Nanobody substitutions against a phage gp6-like head-tail connector protein from Eubacteriales

Target sequence: MENILSEVKLSLGLSSSDKDELLLSLIGRWAQRVLNHINEKQLPAELEYIVTELTIARYNQLGSEGLNSENSDGVNISYNTNLLSLYTKDLDKWIKDNKTQSNSRVRMRLI

Starting nanobody, numbered sequentially along the chain: DVQLVESGGGLVQPGGSLRLSCAASESISIDDLMAWYRQGPGEQRELVAVIWGGRMIYYADSVKGRFTISRDNAKNMVYLLMSNLRPEDTAVYYCNRLGYGPWGQGTQVTVSS

Predicted structure:
Amino acid sequence: MENILSEVKLSLGLSSSDKDELLLSLIGRWAQRVLNHINEKQLPAELEYIVTELTIARYNQLGSEGLNSENSDGVNISYNTNLLSLYTKDLDKWIKDNKTQSNSRVRMRLI
Amino acid sequence: DVQLVESGGGLVQPGGSLRLSCAASESISIDDLMAWYRQGPGEQRELVAVIWGGRMIYYADSVKGRFTISRDNAKNMVYLLMSNLRPEDTAVYYCNRLGYGPWGQGTQVTVSS
């Protein structure tokens, strides 16, 4: 969380804490979607860049749309799954490299 | 609307410890970012710590290494263990979901020699 927040702020040119609540909310929600995709409980350090990049992208979208609050239920501020799809191959590669077939859920084998 | 009630505050000497508790009126989603805030005399409310159910944790620099946030989803509780307390930690402490209002009454922590 702290490393991701620092990298996001650096990339956005932010030096104060004024946006920390919004950024932490975005980070937490993107991390949740990544964790759900890889079926893990803790975000691996090697995947933190995905959460960082998604957070930056979403923050910039909110700025251009005039939407700076993530407090609403997900109807109008829900994270766009299109952004996450840019990393699907990276996430699937991580799953393949880090989870053994004998001890992991194998989603792609259901058909 | 989820109601959050803070407790565990009190008067403590510098270097002392306190554990704050936050009781939720309903189940807290594992996906909610739960936070502790504080507001000192004449100051704006500031974020102190955040915890997410996947054990992702954030601390403000002023409390890092001294405070520990935790949660117990079975009991609908969030905790803040404060160690090595300093006079500047004197504040009303509030618990909430990150980015939500309204606020509860909070719990007063006073660190005084």

All structures and binding effects described here are predicted by computer, and none is an experimental measurement.

1. What happens when the starting nanobody takes L33->R, G54->R and Y59->P together? L33 in CDR1 rests against target G28. In CDR2, G54 has no lasting contact and Y59 grazes target E2. Prediction: The effect is strongly negative, and the mutant cannot be placed reliably on the target. Arginine may be too long for the space beside G28, or proline may distort CDR2, but the causes cannot be separated. The starting design remains the parent sequence.

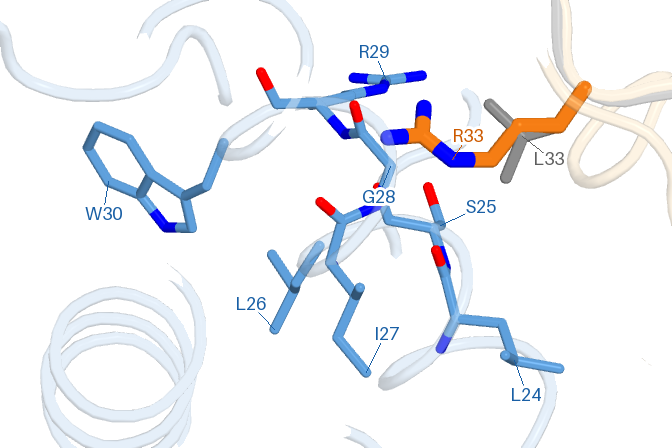
L33->R overlaid on the parent pose near target S25, G28 and R29, with the old side chain gray, the new one orange and target residues blue. These views use one predicted model apiece and draw its polar contacts as dashes; some don't hold up in repeat predictions, and the text doesn't count them.

2. How does the nanobody respond to D31->Q, M56->L and Y59->H? D31 in CDR1 hydrogen-bonds to target Q32, while in CDR2 M56 touches target M1 and A31 and Y59 brushes target E2. Prediction: The effect is about neutral, so the parent sequence stays. Q31 lets go of the target, L56 keeps M1, and H59 makes a backbone hydrogen bond to E2. Small losses and gains may cancel.

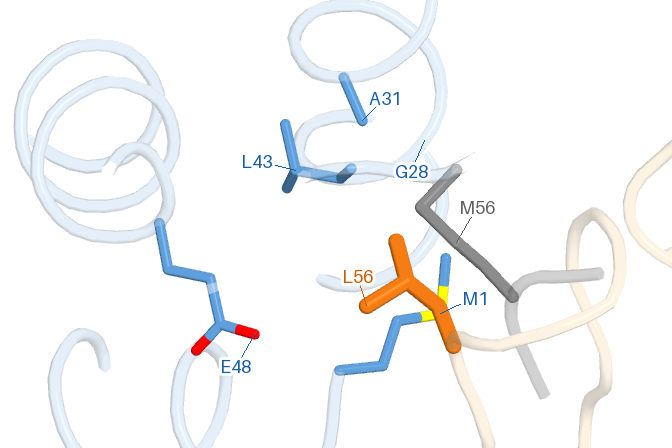
M56->L near target M1, A31 and L43.

3. What comes of W52->L and R55->M in CDR2, with G99->L in CDR3? W52 lies against target Q32 and L35, R55 only just reaches target Q42, and G99 skims target E21. Prediction: The effect is positive, and this mutant becomes the parent sequence. L52 settles over target G28, M55 meets target K41 and Q42, and L99 covers target E21, L22 and S25. The added nonpolar contact probably helps, as may removing a positive charge near K41, though no substitution can be credited alone.

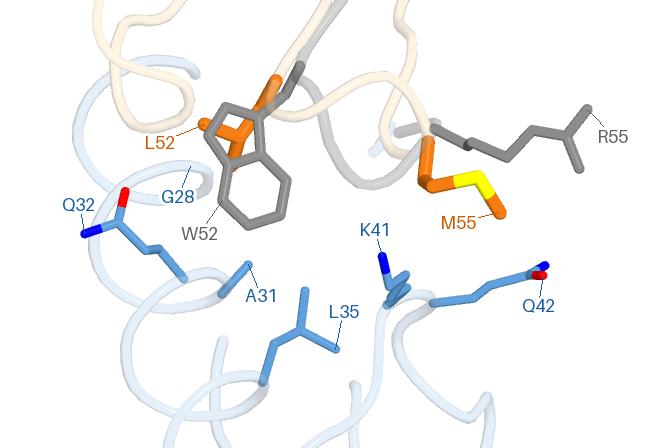
W52->L and R55->M near target G28, Q32, L35, K41 and Q42.

4. How does L52->R fare alongside L98->I? L52 sits over target G28, and L98 in CDR3 contacts target E21, L24 and S25. Prediction: A large negative effect follows, with no dependable model of the complex, and neither substitution is kept. A charged arginine seems ill suited to the bare helix surface at G28, although isoleucine's different branching could also contribute.

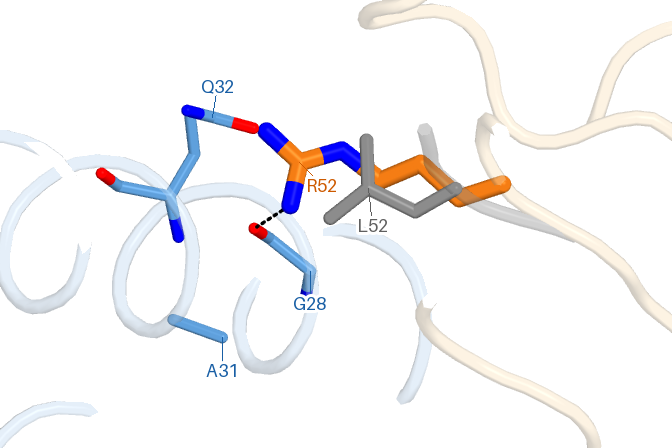
L52->R near target G28, A31 and Q32.

5. What do Y58->W and L99->I do? Y58 in CDR2 lies across target M1, E2, L5 and L24, while L99 touches target E21, L22 and S25. Prediction: The pair has a positive effect and enters the parent sequence. Both positions keep their partners, and W58 adds a hydrogen bond to E2. Binder L47, V50 and L52 gain contacts, while D31 and L33 give some up. The broader ring and its hydrogen bond are a plausible explanation, but the share due to I99 is unknown.

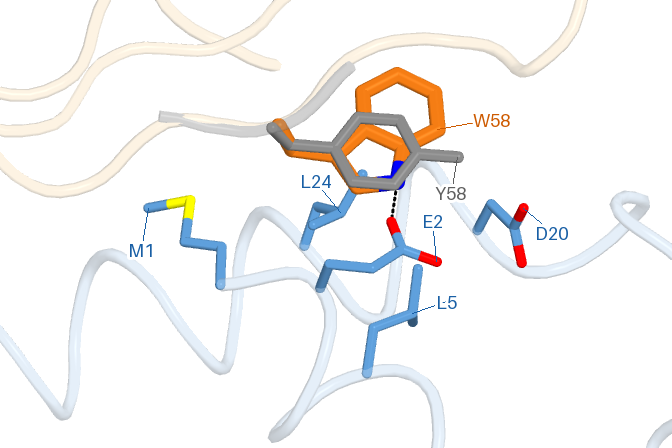
Y58->W near target M1, E2, L5 and L24.

6. What is the effect of I30->L in CDR1? I30 makes no persistent contact with the target. Prediction: The effect is negative, and I30 is retained. L30 also stays clear of the target, while binder D31 regains target Q32 and binder L52 loses target A31. These contacts do not readily explain the result, which may reflect a change in loop shape.

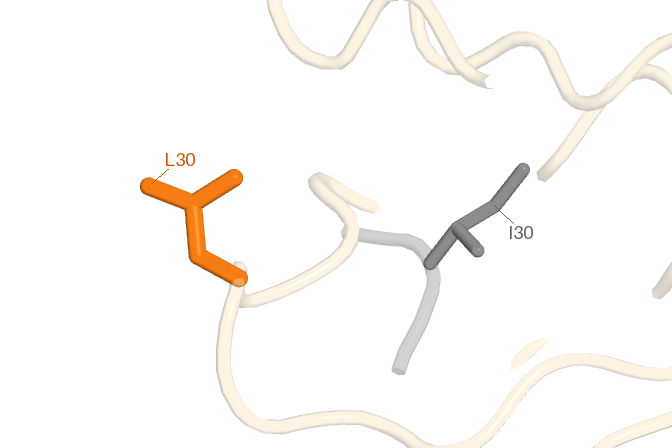
I30->L with the parent binder overlaid on the mutant pose, and no target residue near enough to draw.

7. How does the CDR3 substitution I99->D play out? I99 rests on target E21, L22 and S25. Prediction: It is strongly negative and is discarded, as no trustworthy pose emerges. Glycine, leucine and isoleucine are all accommodated here, so the likely problem is aspartate's negative charge next to E21, on top of the lost nonpolar contact.

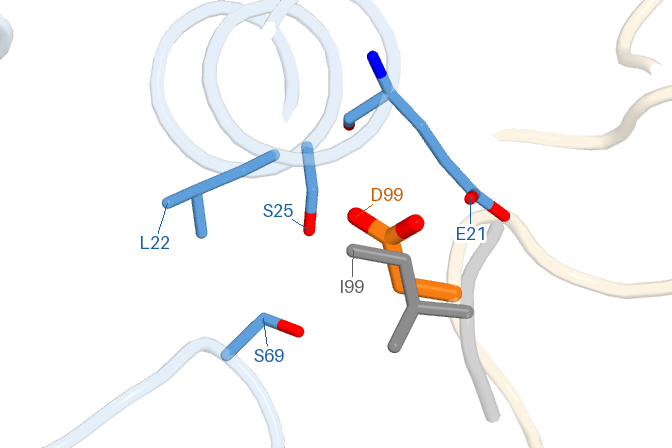
I99->D overlaid on the parent pose near target E21, L22 and S25.

8. What about L98->N with I99->Q? These CDR3 neighbors together cover target E21, L22, L24 and S25. Prediction: The mutant shows a large negative effect and no well-defined placement, so the parent sequence stands. Amides are uncharged but costly to bury without hydrogen-bond partners, which suggests that this helix face favors some hydrocarbon from CDR3.

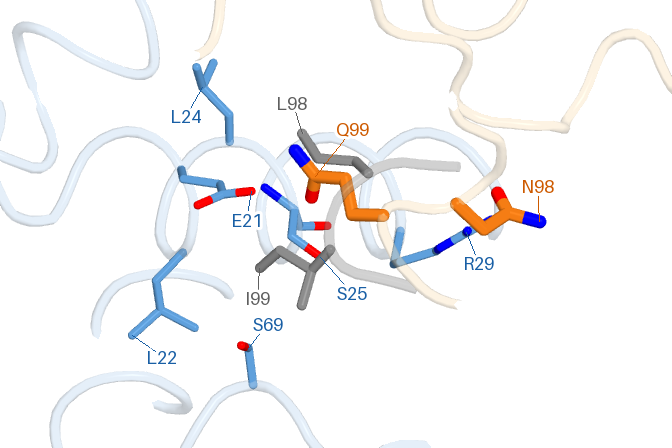
L98->N and I99->Q overlaid on the parent pose near target E21, L22, L24 and S25.

9. What follows from W58->L? W58 spans target M1, E2, L5 and L24 and hydrogen-bonds to E2. Prediction: The effect is sharply negative, the binding mode becomes uncertain, and W58 stays. Since tyrosine and tryptophan both support the complex, this patch appears to need a broad aromatic ring, and a smaller hydrophobic side chain is not enough.

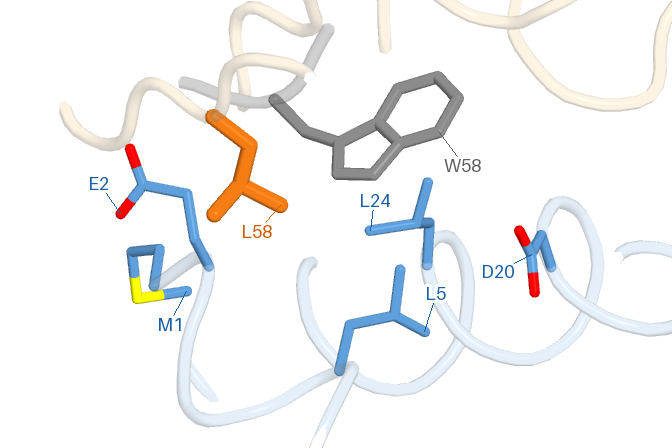
W58->L near target M1, E2, L5 and L24.

10. What results from combining L33->E, V50->F and M56->W? L33 contacts target G28 and R29. In CDR2, V50 touches target M1, and M56 touches target M1, A31 and L43. Prediction: Together they are strongly negative, leaving no credible pose, and all are dropped. The larger rings may crowd the region around M1, or glutamate may be hard to bury over G28 despite the nearby R29.

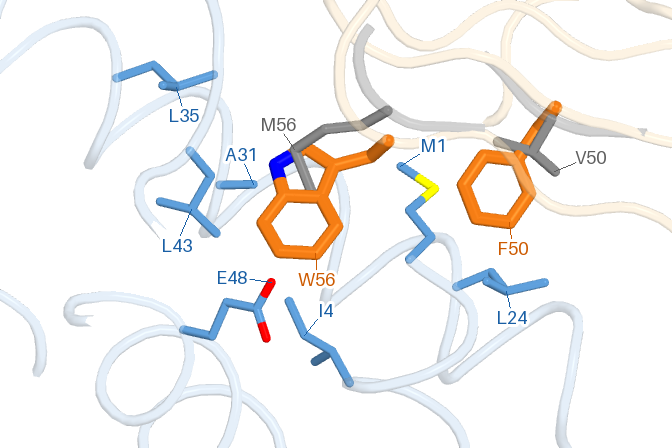
V50->F and M56->W overlaid on the parent pose near target M1, L24, A31 and L43.

11. What does Y59->R do? Y59 makes only glancing contact with target E2. Prediction: This substitution has a positive effect and joins the parent sequence. R59 forms a salt bridge with E2, the likely source of the gain. The interface also adjusts: binder M55 picks up target M1 and L43, binder L33 picks up target S25, and binder L47, V50 and M56 each shed contact.

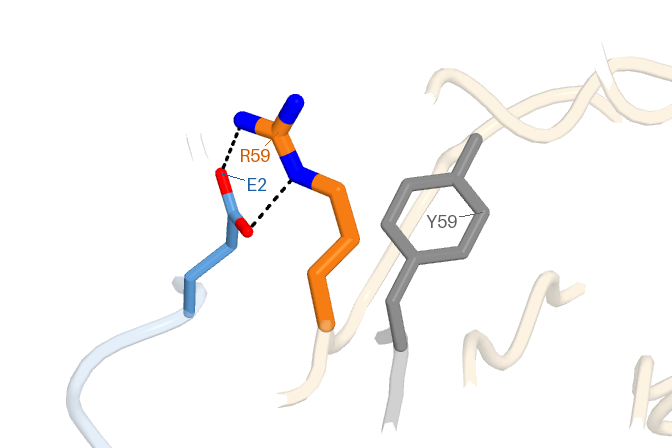
Y59->R beside target E2.

12. And R59->F? R59 holds the salt bridge to target E2. Prediction: The effect is heavily negative, so arginine remains. F59 finds no stable partner and the pose shifts, with binder L52 and M56 taking over target M1 from binder M55 and I57. Losing the charge pair probably matters, but tyrosine lacks it too, so the shift may add to the cost.

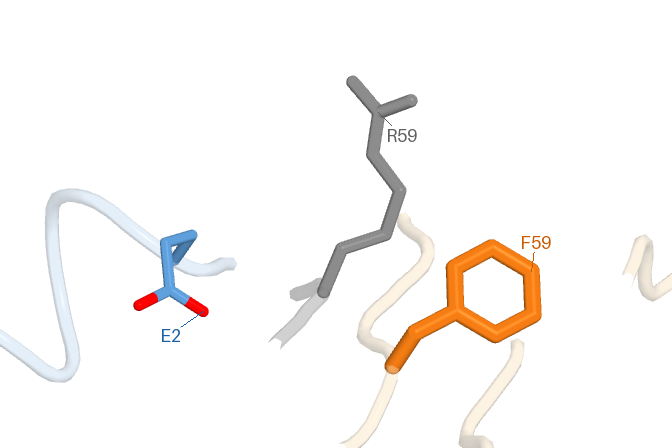
R59->F beside target E2.

13. How do L33->V and M55->S affect the complex? L33 touches target S25 and G28, and M55 reaches target M1, Q42 and L43. Prediction: A strongly negative effect rules the pair out. V33 keeps only G28, and S55 hydrogen-bonds to Q42 but leaves M1 and L43 to neighboring binder residues. The new bond apparently cannot make up for the surface lost by shortening both side chains.

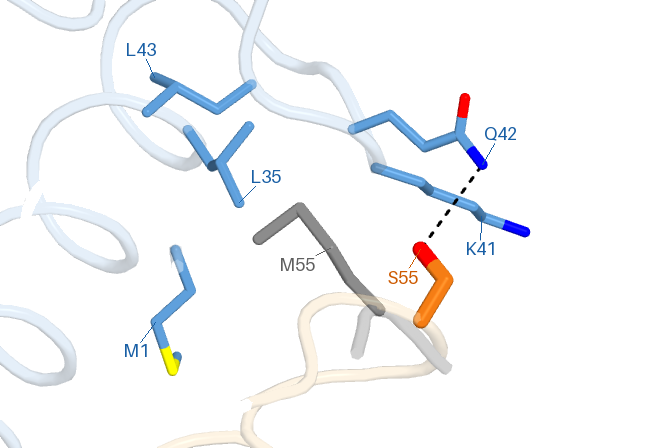
M55->S near target M1, Q42 and L43.

14. What is the outcome of L52->D? L52 lies against target G28 and Q32. Prediction: The effect is strongly negative, no convincing complex forms in the model, and L52 is kept. Glycine has no side chain, so covering G28 would probably bury the carboxylate without a compensating charge. This also fits the result for the mutant carrying R52.

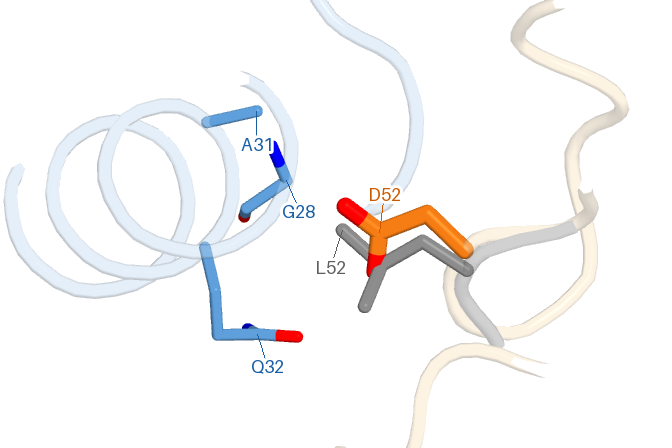
L52->D overlaid on the parent pose near target G28, A31 and Q32.

15. What happens with L52->Q, M56->P and W58->Y, all in CDR2? L52 contacts target G28 and Q32, M56 brushes target E2, and W58 covers target L5 and L24. Prediction: The net effect is negative, and the parent sequence is unchanged. Q52 keeps only G28, P56 grazes target M1 and E2, and Y58 still meets both leucines. Binder L33 loses G28, while binder M55, I57 and R59 gain contacts. Added polarity, a stiffer backbone or the smaller ring could each be responsible.

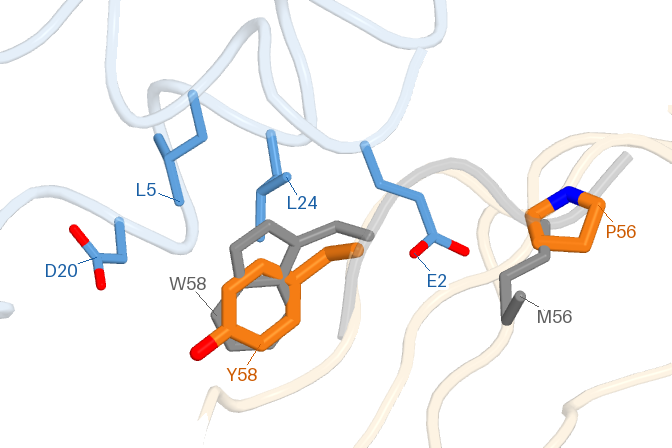
W58->Y and M56->P near target E2, L5 and L24.

16. How does V50->N in CDR2 turn out? V50 is only lightly in touch with target L24. Prediction: The effect is markedly negative, with no reliable pose, so valine stays. So faint a contact does not explain so large a loss. Valine may instead support the nanobody strand and the contacting side chains around it.

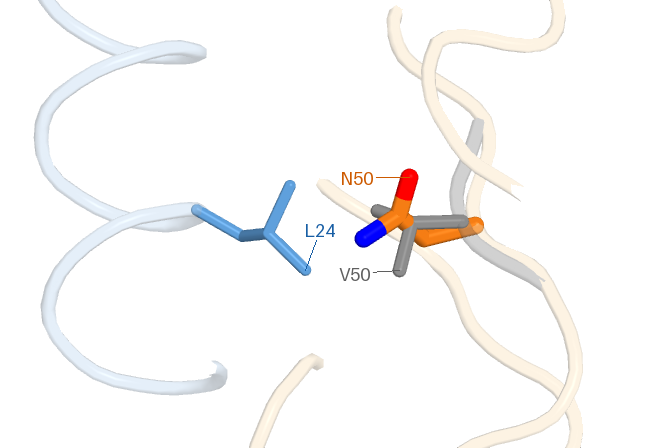
V50->N overlaid on the parent pose near target L24.

17. What do L52->I and L98->R bring? L52 meets target G28 and Q32, and L98 meets target L24 and S25. Prediction: They bring a large negative effect and are not adopted. I52 keeps both partners, whereas R98 leaves L24 and merely skims S25. Binder L33 also loses G28. The charged arginine is the likelier cause, although it is not tested alone.

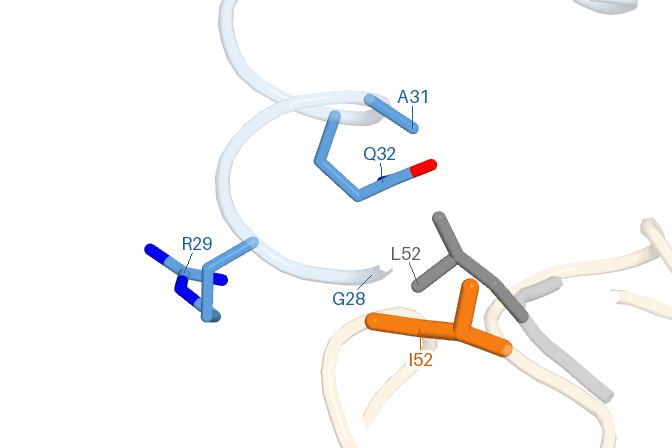
L52->I near target G28, A31 and Q32.

18. How does the nanobody fare with L33->I and L52->Y? L33 rests on target S25 and G28, and L52 on target G28 and Q32. Prediction: The effect is negative, and both leucines are retained. I33 trades G28 for target R29, and Y52 adds R29. Binder I99 regains target E21, but binder M55 swaps target Q42 and L43 for L35. The new shapes may displace CDR2 from a better fit.

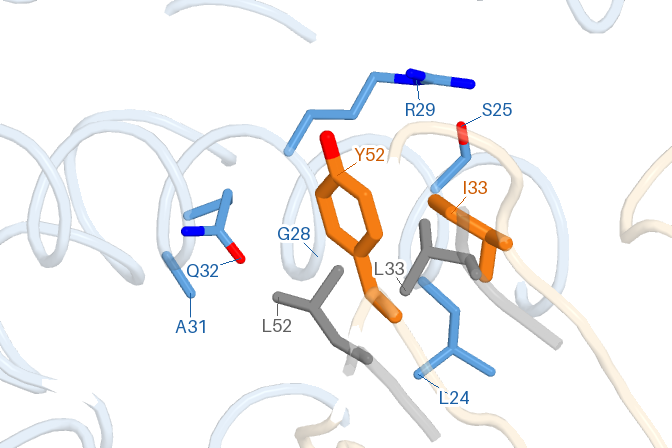
L33->I and L52->Y near target S25, G28, R29 and Q32.

The best design overall is mutant 11, which carries W52->L, R55->M, Y58->W, Y59->R and G99->I. It is predicted to bind far better than the starting nanobody, with a confidently modelled interface.

Final sequence: DVQLVESGGGLVQPGGSLRLSCAASESISIDDLMAWYRQGPGEQRELVAVILGGMMIWRADSVKGRFTISRDNAKNMVYLLMSNLRPEDTAVYYCNRLIYGPWGQGTQVTVSS

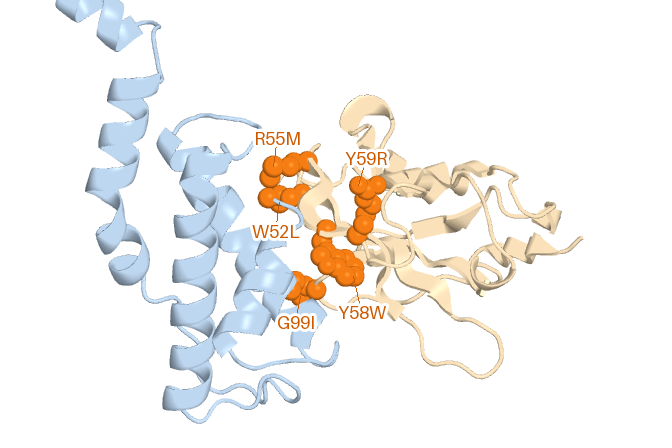
The whole final complex, with the target pale blue, the binder pale orange and side chains that differ from the start as orange spheres.

What does this target want from a binder? The predictions favor mostly nonpolar coverage of its helical face: a large aromatic at binder position 58 over target L5 and L24, leucine at 98 against target L24 and S25, and leucines at 33 and 52 around target G28. They also favor methionine at 55, reaching target M1, Q42 and L43, with binder I57 also on M1. Polar contacts complete the modelled interface: binder R59 pairs with target E2, framework Y37 hydrogen-bonds to target E21, and binder D31 touches target Q32.

Binder I30, V50 and I99 appear worth keeping, even though they lack firm target contacts in the final model. The predictions disfavor aspartate at 52 or 99, asparagine at 50, leucine at 58 and phenylalanine at 59. Charges at 33 or 98 and a short side chain at 55 also look unfavorable, though that evidence comes only from combined substitutions.